Researcher: Which surface does the binder cover on our target, 2-isopropylmalate synthase from Schaalia cardiffensis?

The target sequence is MGSIAELLGYSLTSEEPEDTHTRAQEDSDRIRETAMAAVLDETPLEPEAARANLRLVEDLDLDDLVLYAIIARIEHELHIQIPDASIGEWTTMEDLLTGVEAATR

The starting nanobody is DVQLVESGGGLVQPGGSLRLSCAASGFTSSLYVRGWFRQAPGKEREFIGAISLLSGSTFYAVSVKGRFTISRDNSKNTLYLQMNSLRPEDTAVYYCAADEAFYIPPNLEFAYWGQGTLVTVSS

Predicted starting complex, target first:
């Protein structure tokens, strides 16, 4: 069975946004996408269930092993180091994305 | 508290154009999916298109692809719908919607909704 969008007759295409992007916005988009890809690769989370308010421990059942795998991938892809103190403060997916972005600056 | 406020609706002749705006306010930083729906009298609400602010990708219903364009101004926290080559069947109340999903949900269920703005396409 195809996606719900296909069942409803929608055509989903990944067209470039028509708004004007700044260089800073493009870098932020890339950073957040890289972090999200790491989470999706290291967990059973499906993209359609990924939401900003999901809690890392309570909703995603992340333990330290999986969290370290996610962080290691992000650090490798972005060539950064994320302080342990920062990681310890994250509660939600939005916290993770924001924290990763902050570490690039 | 999240508020979405549409504007720009009105009366336009067939073949004309309109741009709708949706200003978002409140705690909106986690609302990564933004989109447009419409509802004609006596019909079910119809998805028009959406954008993921995480990826920047846009998606459109087949019925409007090529005629309608979604854009945004992040500095004003505002989503736009540019509607060209309007037809009488585009007459509807147009709604802005938003959600905390990172990607367009396949079930097209959005958590936050505006009040709607009426677009009438008629001679």
């Amino acid at each position: 069975m195809g996606s719900i969008a296909e069942l409803l007759g929608y055509s989903l295409t990944s067209e470039e946004p028509e708004d004007t992007h700044t260089r800073a916005q493009e870098d932020s988009d890339r950073i957040r996408e890289t972090a999200m890809a790491a989470v999706l690769d290291e967990t059973p989370l499906e993209p359609e269930a990924a939401r900003a308010n999901l809690r890392l421990v309570e909703d995603l059942d992340l333990d330290d092993l999986v969290l370290y795998a996610i962080i290691a991938r992000i650090e490798h892809e972005l060539h950064i180091q994320i302080p342990d103190a920062s990681i310890g403060e994250w509660t939600t997916m939005e916290d993770l994305l924001t924290g990763v972005e902050a570490a690039t600056r | 508290d999240v508020q979405l406020v549409e504007s720009g609706g009105g009366l336009v002749q067939p073949g004309g154009s309109l741009r709708l705006s949706c200003a978002a306010s409140g705690f909106t930083s986690s609302l990564y999916v933004r989109g447009w729906f419409r509802q004609a009298p006596g019909k079910e609400r119809e998805f028009i298109g959406a954008i993921s602010l995480l990826s920047g990708s846009t998606f459109y219903a087949v019925s409007v692809k090529g005629r309608f364009t979604i854009s945004r101004d992040n500095s004003k926290n505002t989503l736009y719908l540019q509607m060209n080559s309007l037809r009488p069947e585009d007459t509807a109340v147009y709604y802005c919607a938003a959600d905390e999903a990172f990607y367009i949900p396949p079930n097209l269920e959005f958590a936050y909704w505006g009040q709607g703005t009426l677009v009438t396409v008629s001679s």

Modeller: It covers a hydrophobic patch around target Met36 and Leu40, the loop from Ala50 to Asn53, and nearby charged residues such as Asp29, Arg32 and Glu94. Numbering is sequential along each chain, with no antibody scheme. All structures and outcomes here are computed, not measured.

Researcher: What does Y32F/D99G do?

Modeller: It scores far below the starting design. In CDR1, binder Tyr32 hydrogen-bonds to target Arg32 and Glu94, while Asp99 in CDR3 forms a salt bridge with target Arg51. The variant removes both hydroxyl and carboxylate and has no reliable placement; neither substitution can be blamed alone.

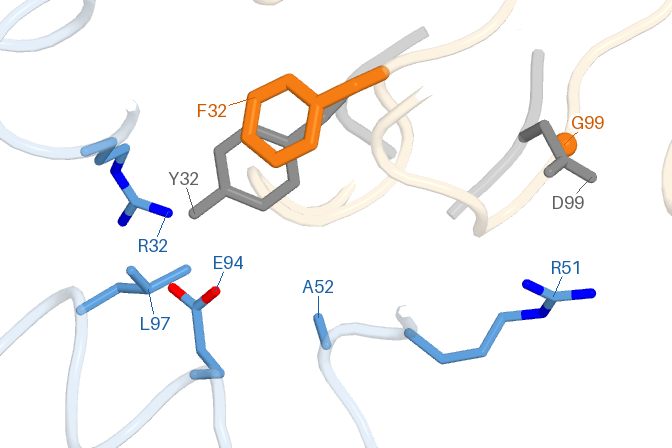
Y32F/D99G, with old side chains gray, new ones orange, and target residues including Arg32, Arg51 and Glu94 blue. Throughout, dashed lines are the polar contacts of just the one model drawn; the text counts only contacts that most of the models share.

Researcher: And S29T/D99N?

Modeller: It is predicted to weaken binding. CDR1 position 29 loses a glancing contact with target Glu94, and neutral Asn99 loses the Arg51 salt bridge. Neighbouring binder Glu100 also loses its backbone bond to target Ala52, suggesting that this stretch loosens.

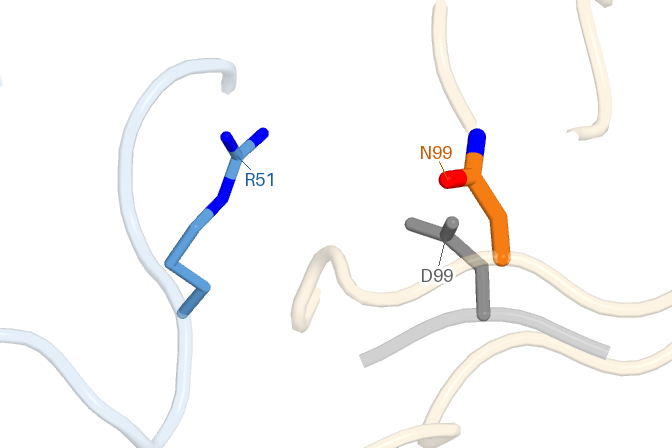
D99N beside target Arg51.

Researcher: What about S57R in CDR2?

Modeller: The modelled interaction gets weaker. Serine grazes target Ser14, whereas arginine finds no lasting partner. Binder Tyr60 and Lys65 gain contacts with target Ser11, so the contacts don't readily explain the decline.

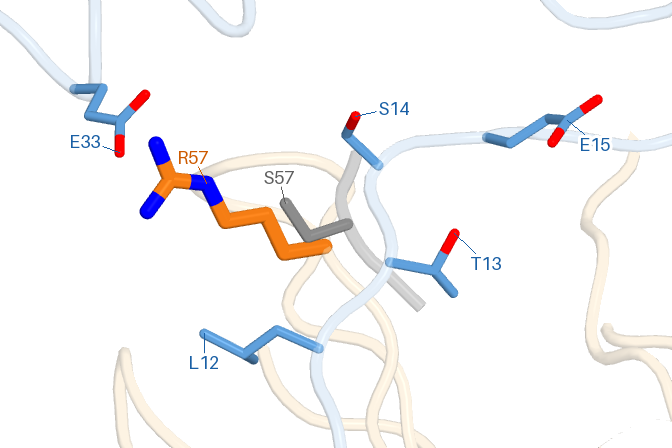
S57R with target Thr13, Ser14, Glu15 and Glu33.

Researcher: How does S52N/F102L fare?

Modeller: It scores far below the start, with no dependable pose. Ser52 in CDR2 has no stable contact, but Phe102 in CDR3 nestles among target Met36, Ala50, Arg51, Ala52, Met93 and Leu97. Leucine may fit there poorly, though Asn52 could also be responsible.

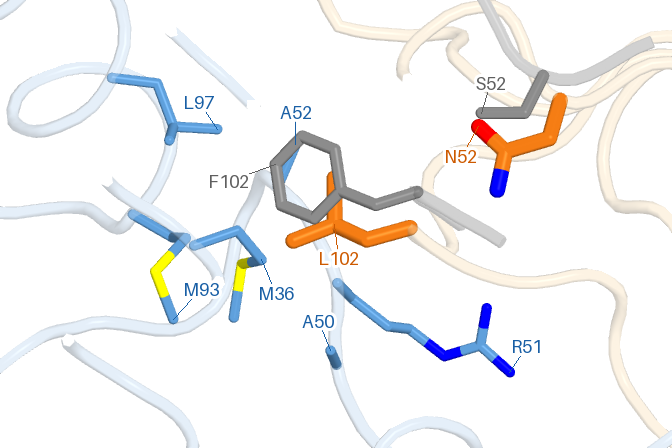
S52N/F102L with target Met36, Ala50, Met93 and Leu97.

Researcher: What happens with Y32T?

Modeller: It is predicted to bind much more weakly, and its placement becomes uncertain. Besides hydrogen-bonding, the tyrosine rests against target Ala52 and Glu94. Threonine keeps a hydroxyl but probably lacks the reach for either job.

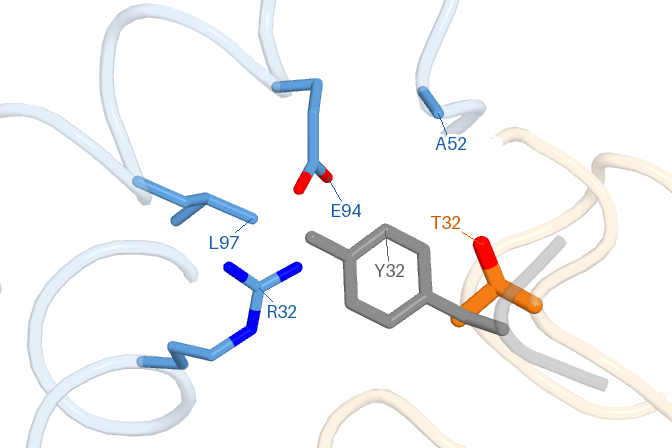
Y32T with target Arg32, Ala52 and Glu94.

Researcher: And E100A in CDR3?

Modeller: That scores below the start. Alanine keeps the backbone hydrogen bond to target Ala52 but loses glutamate's hydrogen bond and packing with Asn53, so the side chain appears to contribute too.

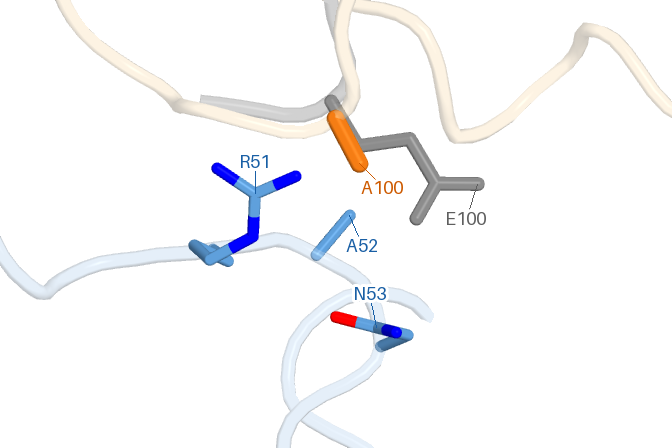
E100A with target Arg51, Ala52 and Asn53.

Researcher: What does F102I do?

Modeller: It is predicted to strengthen binding and becomes the current lead. Isoleucine gives up target Met93 and Leu97 but keeps Met36, Ala50, Arg51 and Ala52, including the backbone bond to Ala50. Binder Ser30, Tyr32 and Leu54 gain packing against target Glu94, Leu97 and Glu33, respectively. The smaller, branched side chain may let the other loops settle closer.

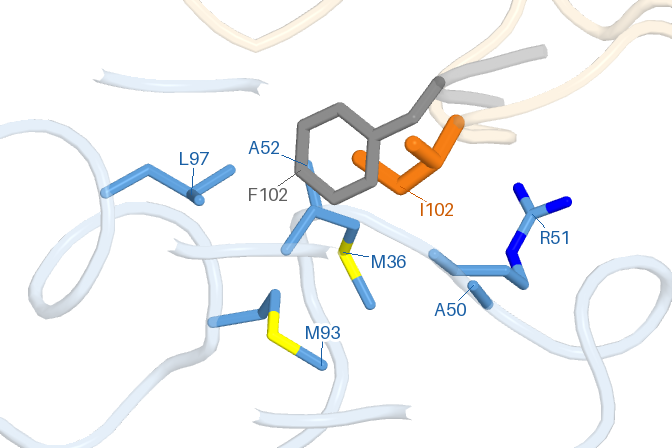
F102I with target Met36, Ala50, Met93 and Leu97.

Researcher: How about I104W on that lead?

Modeller: The modelled interaction gets much weaker. Neither residue at this CDR3 position steadily touches the target, yet the binder shifts, gaining contacts at target Glu33 and Thr13 while losing others at Glu94, Gln25 and Glu48. The bulky ring may reshape the loop.

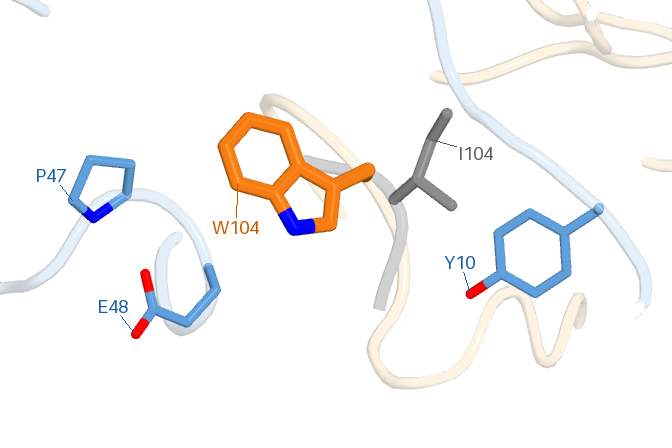
I104W with target Tyr10, Pro47 and Glu48.

Researcher: And its neighbour, with Y103R?

Modeller: It scores far below the current lead and cannot be placed confidently. Binder Tyr103 lies against target Met36, Leu40, Pro47 and Ala50, a nonpolar surface that probably suits a ring better than a flexible, charged chain.

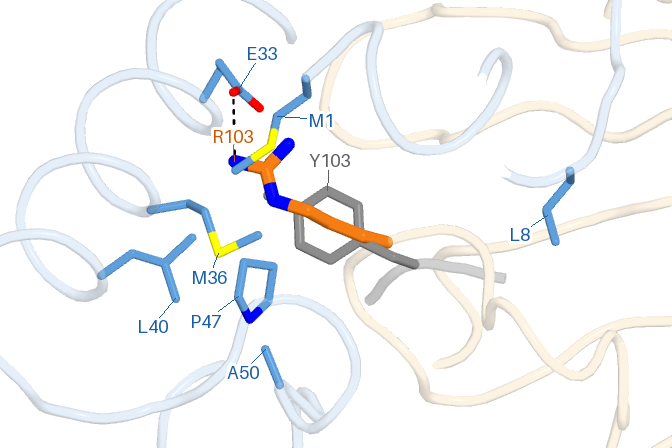
Y103R with target Met36, Leu40, Pro47 and Ala50.

Researcher: What about I51Y in CDR2?

Modeller: This variant is predicted to bind more weakly. Neither side chain engages the target consistently, but binder Ser30 and Asn74 lose target Glu94 and Gln25, suggesting an indirect effect of the added bulk.

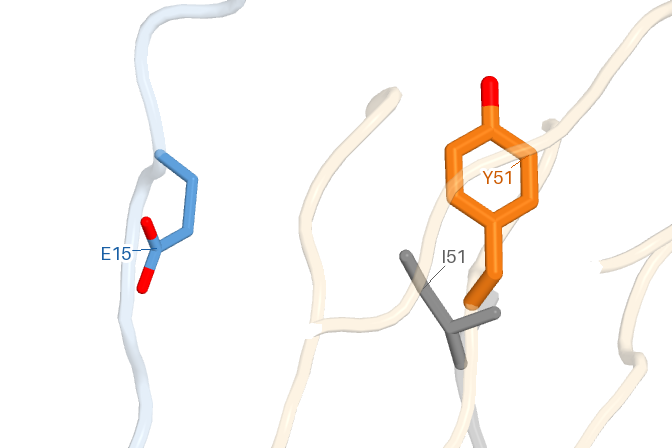
I51Y with target Glu15.

Researcher: How does S29K/T58Y compare?

Modeller: It scores far below the lead. Position 29 still only brushes target Glu94. In CDR2, Tyr58 trades threonine's faint contacts with target Ser11 and Glu15 for packing against Glu16 and Pro17. These contacts leave the drop unexplained.

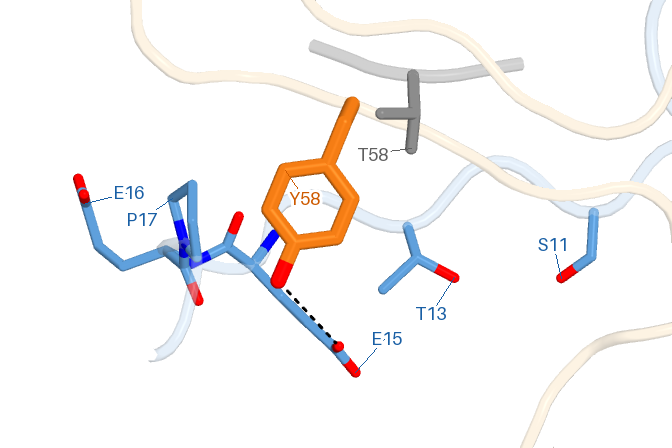
T58Y with target Ser11, Glu15, Glu16 and Pro17.

Researcher: And Y32N/A101D?

Modeller: The pair is predicted to weaken binding greatly, leaving no trustworthy pose. Asparagine removes the ring that meets target Ala52, Glu94 and Leu97. Aspartate adds charge where CDR3's Ala101 skims target Ala50 and Arg51. Their effects cannot be separated.

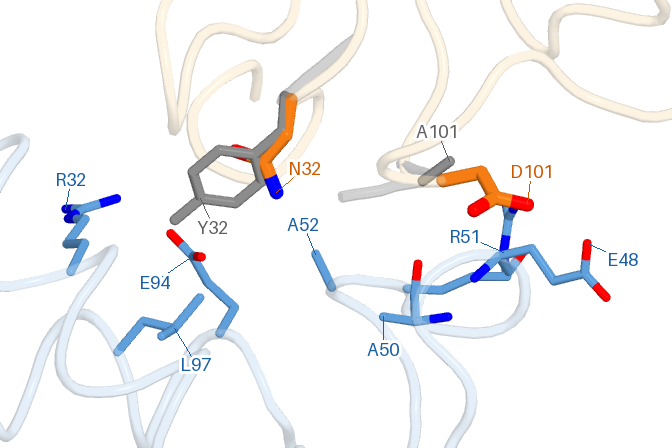
Y32N/A101D laid onto the earlier design's pose, with target Ala50, Arg51, Ala52 and Glu94.

Researcher: What does D99E do?

Modeller: It scores far below the lead. The salt bridge to target Arg51 survives, so the contacts offer no explanation. Perhaps the extra methylene strains the loop.

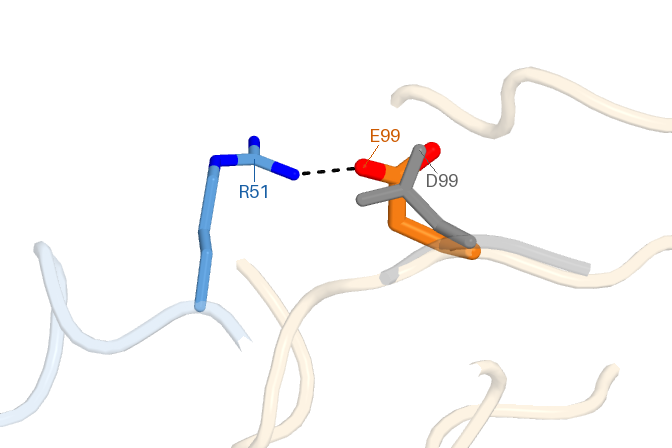
D99E beside target Arg51.

Researcher: And E100D?

Modeller: The modelled interaction becomes much weaker. Aspartate keeps the backbone bond to target Ala52 but leaves Asn53 for a salt bridge with Arg51, and the binder shifts. Together with E100A, this suggests that reaching Asn53 matters more than adding a charge pair.

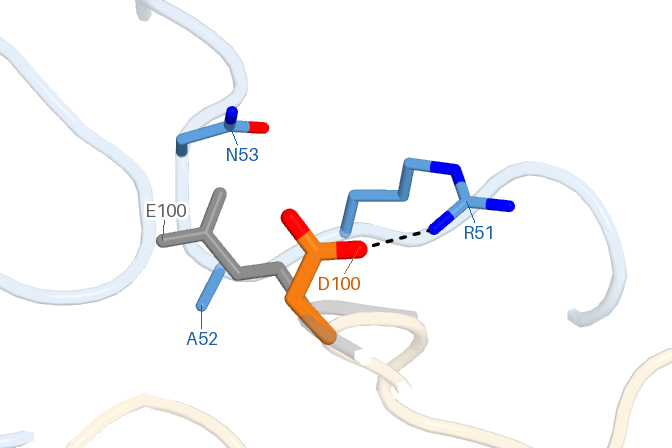
E100D with target Arg51, Ala52 and Asn53.

Researcher: What about L54K in CDR2?

Modeller: It is predicted to bind far more weakly, with no settled placement. Leucine sits against target Arg32, Glu33 and Met36. Lysine may lose that nonpolar fit while bringing positive charge near Arg32.

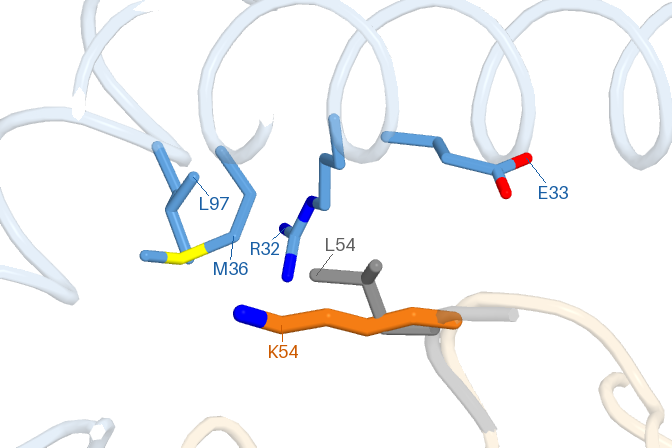
L54K laid onto the earlier design's pose, with target Arg32, Glu33 and Met36.

Researcher: How does Y103V fare?

Modeller: It scores far below the lead and yields no convincing pose. Valine is hydrophobic but probably too small to span target Met36, Leu40, Pro47 and Ala50 as tyrosine does.

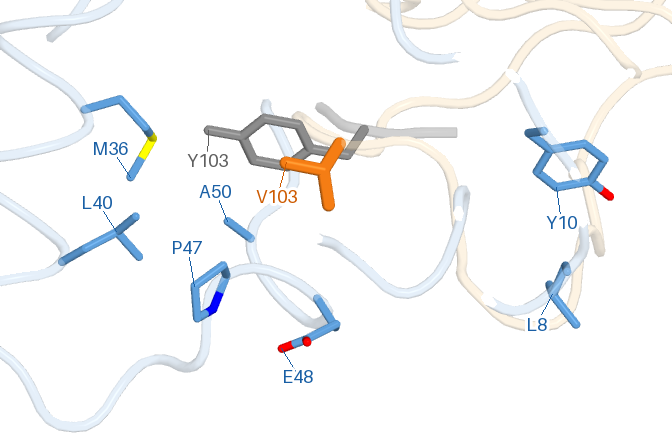
Y103V with target Met36, Leu40, Pro47 and Ala50.

Researcher: And I102L/Y103F?

Modeller: Together they are predicted to weaken binding. Phe103 keeps tyrosine's partners, and Leu102 adds target Leu97. However, the packing that binder Ser30, Tyr32 and Leu54 gained with isoleucine disappears, and binder Arg72 approaches the like-charged target Arg32. Shape at 102 may matter, but the missing hydroxyl could too.

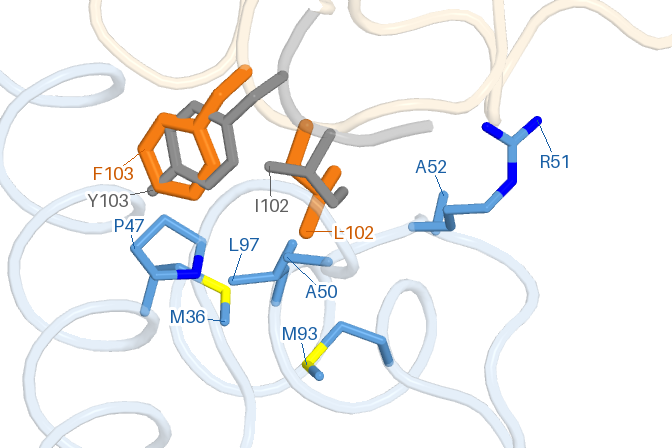
I102L/Y103F with target Met36, Pro47, Ala50 and Leu97.

Researcher: What happens with V33T/F59M?

Modeller: The modelled interaction gets stronger, making this the current lead. CDR1 position 33 has no persistent target contact before or after. In CDR2, Met59 reaches target Ala5 and Tyr10, where phenylalanine had no steady partner. Its flexibility plausibly helps, though neither substitution is tested alone.

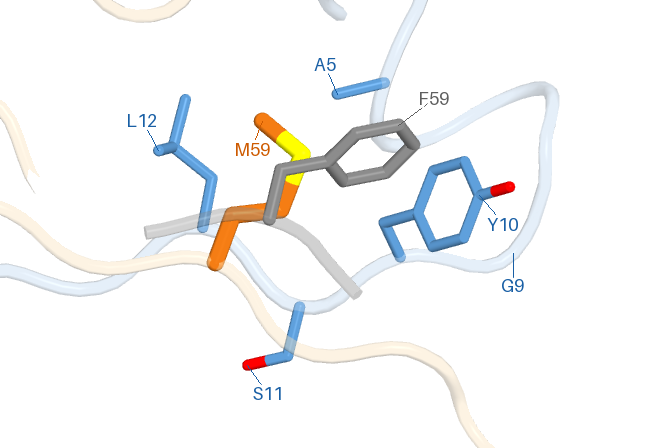
F59M with target Ala5, Gly9 and Tyr10.

Researcher: What does Y32T do in this background?

Modeller: It scores far below the lead. Threonine only grazes target Ala52, losing tyrosine's packing and its Glu94 hydrogen bond, while binder Leu54 loses target Glu33. Insufficient reach again seems likely.

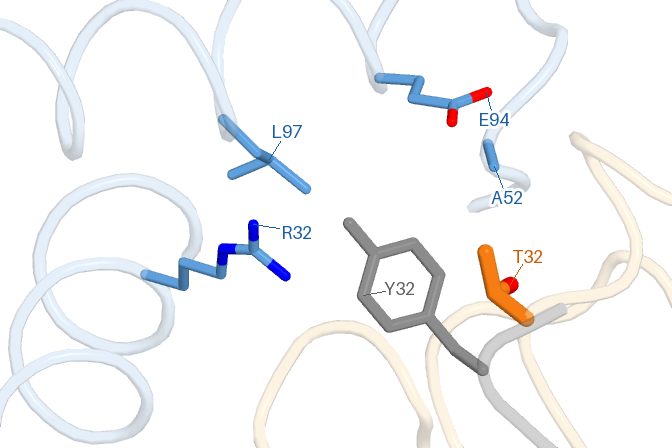
Y32T with target Ala52, Glu94 and Leu97.

Researcher: Which design is best overall?

Modeller: V33T/F59M/F102I, which scores far above the start, with a moderately confident predicted interface.

Its sequence is DVQLVESGGGLVQPGGSLRLSCAASGFTSSLYTRGWFRQAPGKEREFIGAISLLSGSTMYAVSVKGRFTISRDNSKNTLYLQMNSLRPEDTAVYYCAADEAIYIPPNLEFAYWGQGTLVTVSS

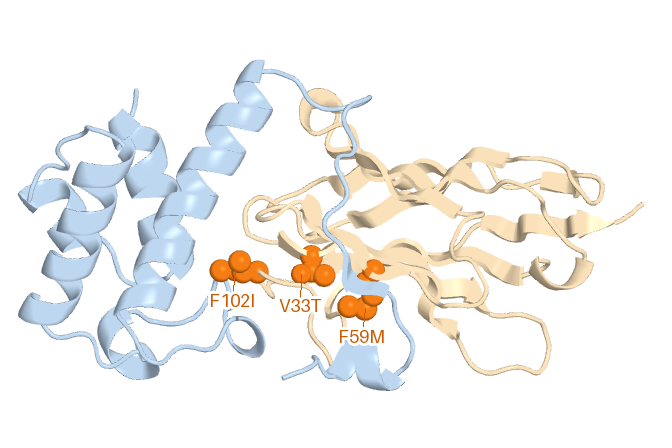
The final complex, with the target pale blue, the binder pale orange and the V33T/F59M/F102I side chains as orange spheres.

Researcher: So what does this target want from a binder?

Modeller: The predictions favor a hydrophobic centre over target Met36: compact, branched Ile102, an aromatic ring at 103 and nonpolar Leu54. Around it they favor polar side chains of particular lengths, with binder Tyr32 reaching target Glu94, Asp99 pairing with target Arg51, and Glu100 meeting target Asn53. Backbone hydrogen bonds hold CDR3 to target Ala50 and Ala52, and binder Thr58 and Tyr60 to target Thr13 and Ser11. Beside that strand, Met59, introduced with Thr33, adds packing against target Ala5 and Tyr10.

They disfavor shrinking binder residues 32 or 103, placing positive charge at 54, 57 or 103, and swapping aspartate and glutamate at 99 or 100. Bulky aromatics at binder positions 51 and 104 also fare poorly, even without steady target contact.